# Mutating a nanobody against a YwqK family antitoxin

The target is a toxin-antitoxin system YwqK family antitoxin from Myxococcia.

Target sequence: MARWLSLLALAALIGCDKDCPPGTTLFKGRDKLVGRHVEVCARNGSIGRHGLYKEFYDSAGKHLARKGEYKEDQPFGLFVTYDAKGKVDAVECFDATGKRVWKDGKAKDETAGGRACL

Starting nanobody, numbered sequentially along the chain: DVQLVESGGGSVQAGGSLRLSCAASGKTSSLAAMGWFRQAPGKEREGVAAGSRSNIIVYYADSVKGRFTVSLDNAENTVYLQMNSLKPEDTALYYCAALKRRTGNLDSASSYDYWGQGTQVTVSS

Structure prediction before any mutation:
Amino acid sequence: MARWLSLLALAALIGCDKDCPPGTTLFKGRDKLVGRHVEVCARNGSIGRHGLYKEFYDSAGKHLARKGEYKEDQPFGLFVTYDAKGKVDAVECFDATGKRVWKDGKAKDETAGGRACL
Amino acid sequence: DVQLVESGGGSVQAGGSLRLSCAASGKTSSLAAMGWFRQAPGKEREGVAAGSRSNIIVYYADSVKGRFTVSLDNAENTVYLQMNSLKPEDTALYYCAALKRRTGNLDSASSYDYWGQGTQVTVSS
Repeated sequence: MARWLSLLALAALIGCDKDCPPGTTLFKGRDKLVGRHVEVCARNGSIGRHGLYKEFYDSAGKHLARKGEYKEDQPFGLFVTYDAKGKVDAVECFDATGKRVWKDGKAKDETAGGRACL
Repeated sequence: DVQLVESGGGSVQAGGSLRLSCAASGKTSSLAAMGWFRQAPGKEREGVAAGSRSNIIVYYADSVKGRFTVSLDNAENTVYLQMNSLKPEDTALYYCAALKRRTGNLDSASSYDYWGQGTQVTVSS
């Protein structure tokens, strides 16, 4: 019983890790459309974004500007925007279809005060 | 409604280099990726290299990794293939291809919506 839960918890942590989920590959570099350094997961062999997305102010990837998650090339869940000092600036929520259902432009933390998303 | 025109093919001795170009025109804003396929006589068409519009998500066939580089110039709607350390086995008709589907497979010909006429690359020993 406990070993089952431990394996599931470990798989969930790996799936929420800054690295890419199984069946995807992490790509890093300057995104020519965004104009910033990004780290993005995509399905193996595909251009479909799936998993973690990070966008940085600097080319070395030290100062996070925005992060979130994609599922099948659609934004999903919370996207957090940071100011240049690393403080949360805004939070957006995207539903399972990739539609933004709310935005908090005055958010003080990455969860927008625990506001429900999904 | 997208036209693709390849250039830069030719003959070269083994160990040499060539650079292929493919210019896209028409409704190019619909394109999500561009890439290169090749077909040698008597063989199936195979994927060589391709990249997403961001130029971040890329694919290379194992046989060309480290020797070939794909790059996209979005301002010119042009994809390039830099081919270094060419081998006789690289001899083929090289096709430019473009795909609209944002979740398309870069290595699969069936994912591509538009194709060029091809440009011949011949590598002699």

All structures and binding effects here are computed predictions, not measurements.

## I56T

Binder I56, in CDR2, rests against target F27, G29, R30 and D31. When it becomes threonine, predicted binding suffers badly.

The mutant cannot be placed reliably on the target. Threonine keeps the branched shape but adds a hydroxyl, which is probably costly to bury near target F27. The starting design remains the baseline.

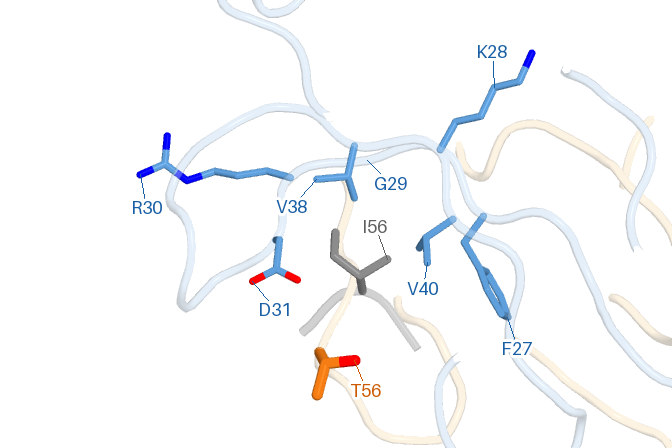
I56T, with the old side chain gray, the new one orange and target residues, including F27, G29 and D31, blue. The close-ups each come from a single predicted structure, whose polar contacts are dashed; the description keeps to bonds found in a majority of the models.

## G104T

Binder G104, in CDR3, hydrogen bonds through its backbone to target S46. Introduced into the binder, G104T leaves predicted affinity about the same, and is not kept.

T104 only grazes target S46 and I47. Binder S54 loses its backbone bond to target K32, while binder I56 trades target R30 for K28, V38 and V40. These gains and losses may cancel.

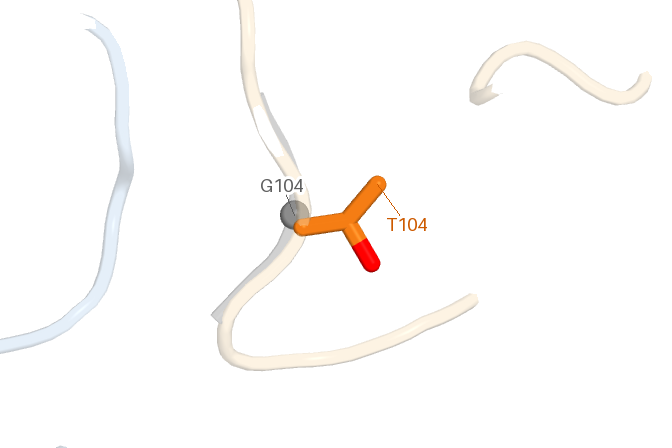
G104T, with no target residue near enough to draw.

## I56H

Histidine replaces binder I56 against target F27 and the strand from G29 to D31. This mutant's affinity is estimated to be lower than the baseline's, so isoleucine stays.

No dependable binding geometry emerges. A flat, polar ring is plausibly a poor substitute for a branched hydrocarbon here.

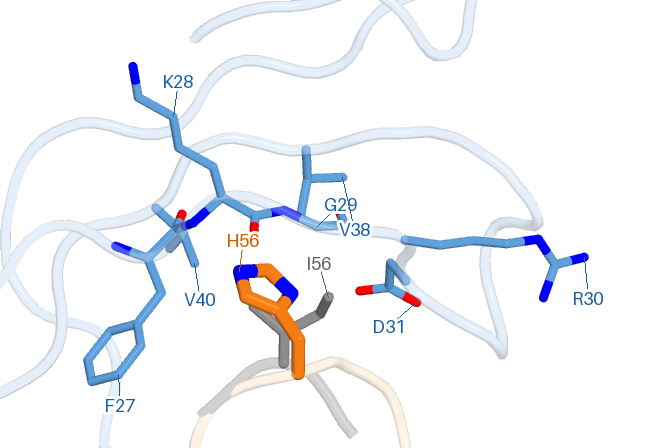
I56H beside target F27 through D31, V38 and V40.

## S54D

Binder S54, in CDR2, shares a backbone hydrogen bond with target K32. Applied to this binder, S54D is predicted to be roughly neutral, and the baseline stands.

D54 keeps that bond, touches target D31 and L33, and forms a salt bridge with target R49. Binder I56 also reaches target V38. However, the new negative charge lies near that of target D31, and repulsion may offset the salt bridge.

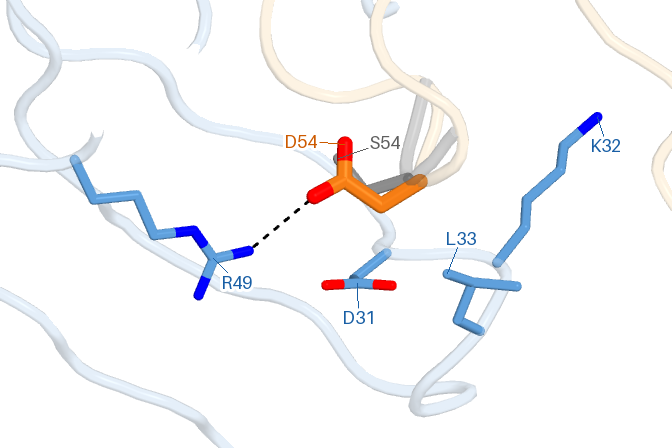
S54D near target D31, K32, L33 and R49, with the old binder laid onto the new pose.

## R102Y

Binder R102, in CDR3, lies against target D73 and forms a salt bridge with it, despite the nearby positive charge of target R49. With R102Y, the binder's predicted hold loosens sharply, so arginine stays.

The modelled complex is too uncertain to show new contacts. Tyrosine removes the like-charge pairing but cannot form the salt bridge, which suggests that the attraction matters more. Its rigid ring may also fit poorly.

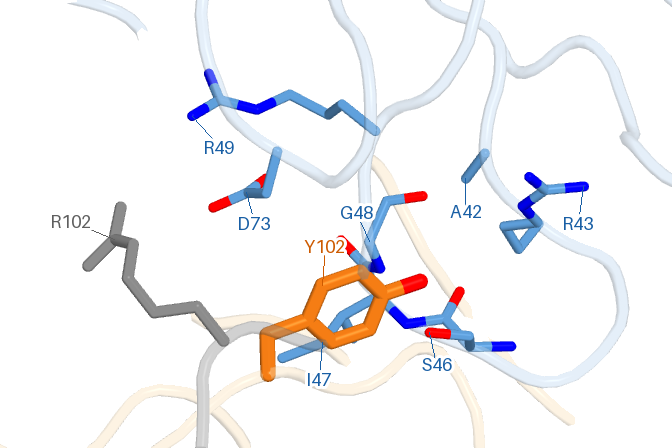
R102Y laid onto the earlier design's pose, near target S46, I47, R49 and D73.

## L106E

Binder L106, in CDR3, makes a backbone-to-backbone hydrogen bond with target G45 and leans on target I47. The L106E mutant is one to drop: it is expected to bind far worse.

It has no trustworthy pose. Glutamate could in principle make the same backbone bond, so the likelier problem is a charge beside the hydrophobic target I47.

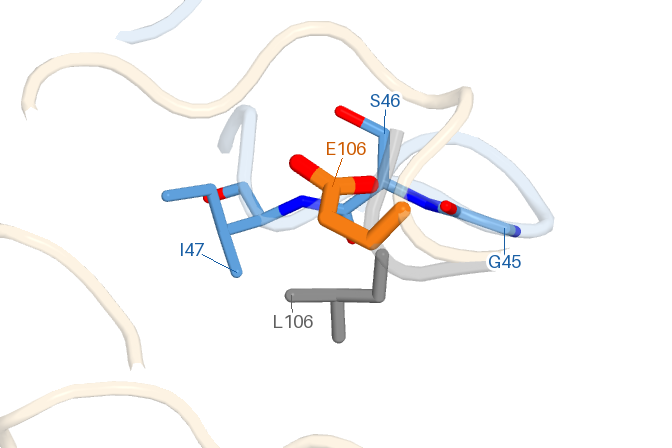
L106E laid onto the earlier design's pose, near target G45, S46 and I47.

## I56Y

Tyrosine takes the place of binder I56 over target F27, G29, R30 and D31. Computed binding suffers greatly, and the mutation is discarded.

The mutant's placement is uncertain. Target G29 has no side chain and so allows a close approach to the strand, which a large ring might prevent.

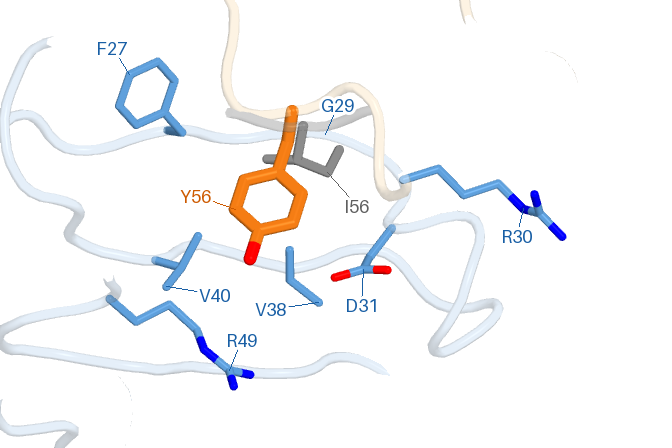
I56Y among target residues including F27, G29, D31 and R49.

## S52Q

Binder S52, in CDR2, sits against target I47. Introducing S52Q gives a severely compromised predicted affinity, so serine stays.

No clear arrangement of the complex is found. Both residues are polar and uncharged, which points to size: glutamine may crowd target I47.

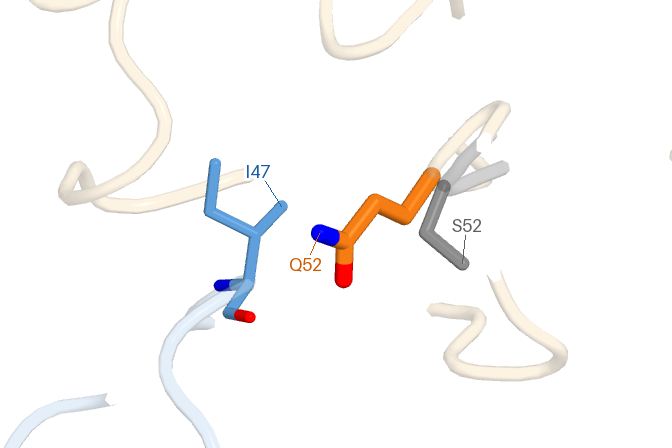
S52Q beside target I47.

## I56F

Binder I56, which covers target F27 and G29 through D31, becomes phenylalanine. Affinity is estimated to be far below the baseline's, and the mutation is set aside.

Again the pose is unreliable. Phenylalanine lacks tyrosine's hydroxyl yet also fares badly, so ring size or shape is the likely obstacle. Hydrophobicity alone seems insufficient.

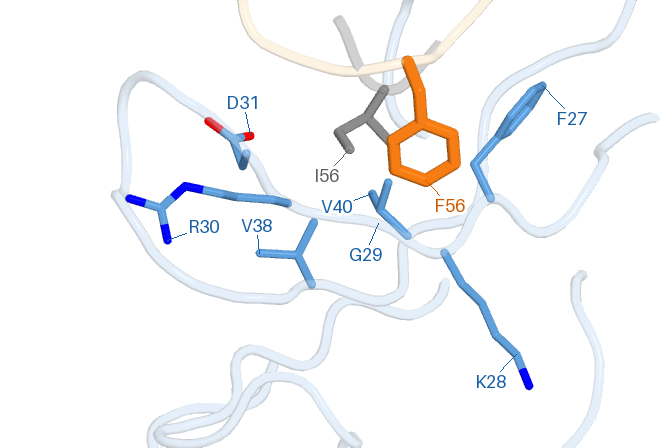
I56F beside target F27 through D31, V38 and V40.

## L106V

Valine shortens binder L106, which bonds to the backbone of target G45 and contacts target I47. L106V is predicted to benefit binding, and this mutant becomes the baseline.

V106 keeps the backbone bond but gives up the contact with target I47. Elsewhere, binder I56 gains target K28 and V38, and binder Y59 gains target F27. A smaller side chain, uncharged unlike glutamate, may let CDR2 settle more closely.

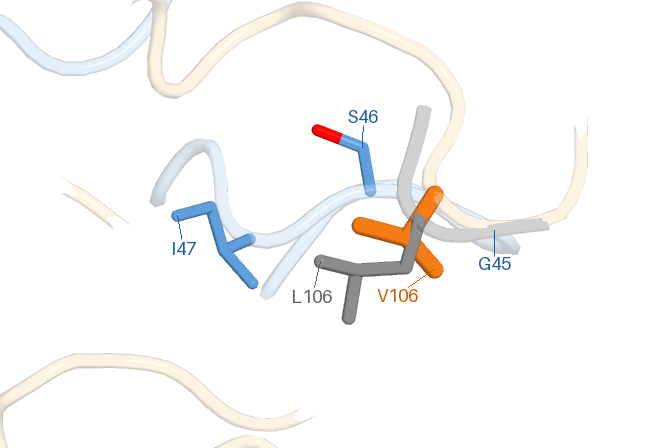
L106V beside target G45, S46 and I47.

## G104A

In the new baseline, binder G104 only brushes target G45 and S46. With G104A, the modelled hold on the target is essentially unchanged, and glycine stays.

Alanine touches the same residues just as lightly. Binder V106 gains contact with target S46, while binder R102 loses its backbone bond to that residue. As with threonine, the added side chain seems to find little to engage.

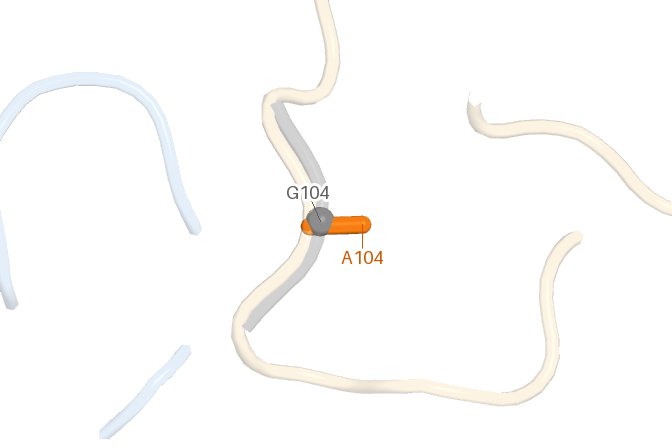
G104A, with the old binder laid onto the new pose and no target residue near enough to draw.

## Y59R

Binder Y59, in CDR2, lies against target F27, G45 and S46 and hydrogen bonds to the backbone of target R43 and S46. The Y59R mutant is dropped, as it is predicted to bind much worse.

R59 retains only the contact with target G45. New contacts from binder N74, R102 and V106 to target L33, R49 and S46, respectively, do not compensate. Tyrosine probably suits this site because its ring packs while holding a hydroxyl toward the target backbone.

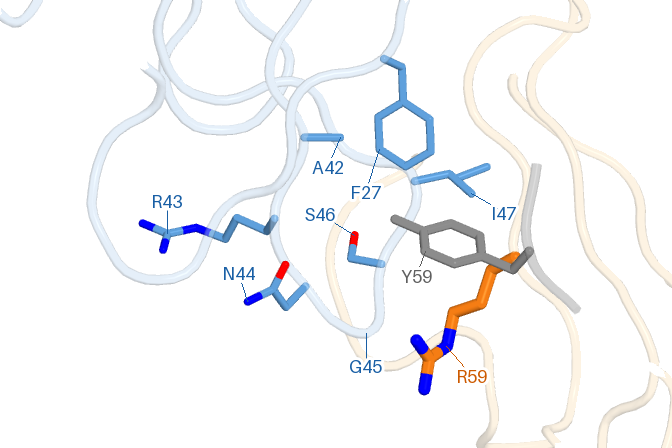
Y59R beside target F27 and A42 through I47.

## I56V

Binder I56 now spans target F27 through D31, plus V38. When it is trimmed to valine, predicted binding improves, and I56V joins L106V in the baseline.

V56 keeps all those partners except target R30, and binder R102 loses its backbone bond to target S46, so the contacts do not explain the gain. Still, the series suggests a preference for a compact, nonpolar side chain: every ring tried does worse, as does threonine, which resembles valine in shape but is polar.

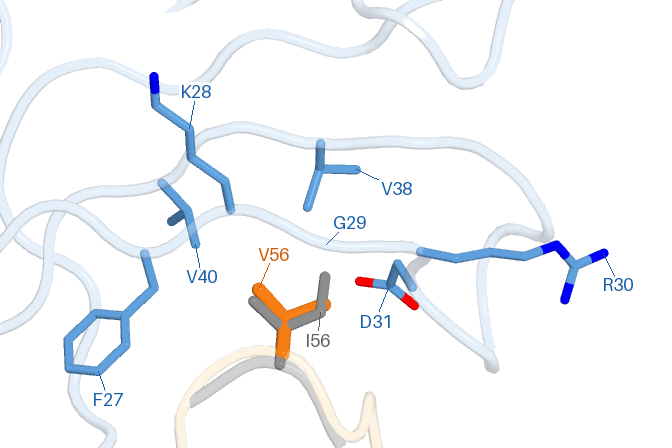
I56V beside target F27 through D31, V38 and V40.

## D107T

Binder D107, in CDR3, has no consistent contact with the target. Introduced into the binder, D107T gives an improved computed affinity and is carried into the baseline.

T107 only skims target G45. However, binder R102 regains its backbone bond to target S46 and binder N105 meets target G45, while binder L72 loses a backbone bond to target K32. The benefit may be indirect, arising from how CDR3 sits.

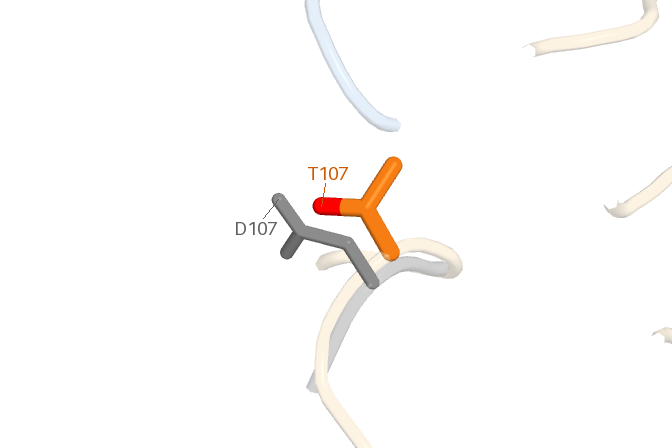
D107T, with no target residue near enough to draw.

## A33L

Binder A33, in CDR1, makes only glancing contact with target I47 in this baseline. The A33L mutant's affinity is estimated to be lower, so alanine stays.

L33 does rest against target I47, but binder N105 loses target G45. The extra bulk may displace CDR3, costing more than the new hydrophobic contact provides.

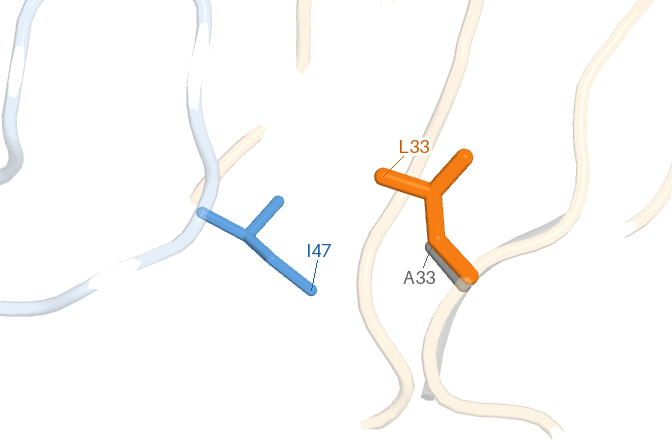
A33L beside target I47.

## What this target wants from a binder

The best design combines I56V, L106V and D107T. It is predicted to bind far better than the starting nanobody, with a confidently modelled interface.

Final sequence: DVQLVESGGGSVQAGGSLRLSCAASGKTSSLAAMGWFRQAPGKEREGVAAGSRSNVIVYYADSVKGRFTVSLDNAENTVYLQMNSLKPEDTALYYCAALKRRTGNVTSASSYDYWGQGTQVTVSS

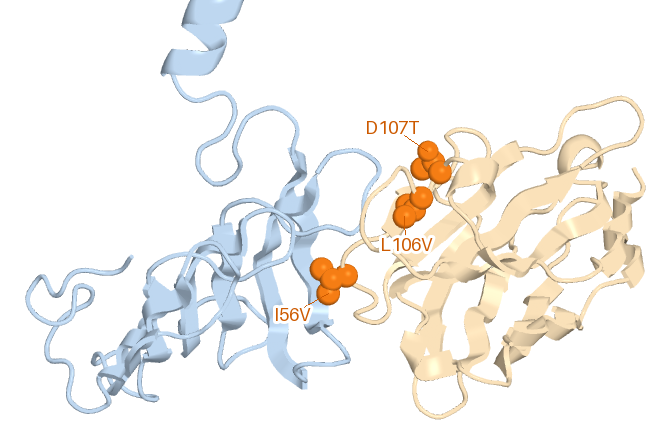
The whole final complex, with the target pale blue, the binder pale orange and the side chains that differ from the start as orange spheres.

The predictions favor a closely fitting CDR2. Binder position 56 does best with compact, nonpolar valine over the target strand around G29. Binder I57, never varied, adds hydrophobic packing with target F27, V40, A42 and I47. Binder Y59 supplies both a ring against target F27 and hydrogen bonds to the backbone of target R43, G45 and S46, while binder S54 and N55 hold target K32.

In CDR3, they favor arginine at 102 to pair with target D73, valine at 106 with its backbone bonded to target G45, and threonine over aspartate at 107. Binder positions 54 and 104 tolerate the substitutions tried, without clear gain.

They argue against rings or polar groups at binder position 56, negative charge at 106, and giving up binder Y59 or R102. Beside target I47, they prefer the small binder residues A33 and S52 to the larger ones tried.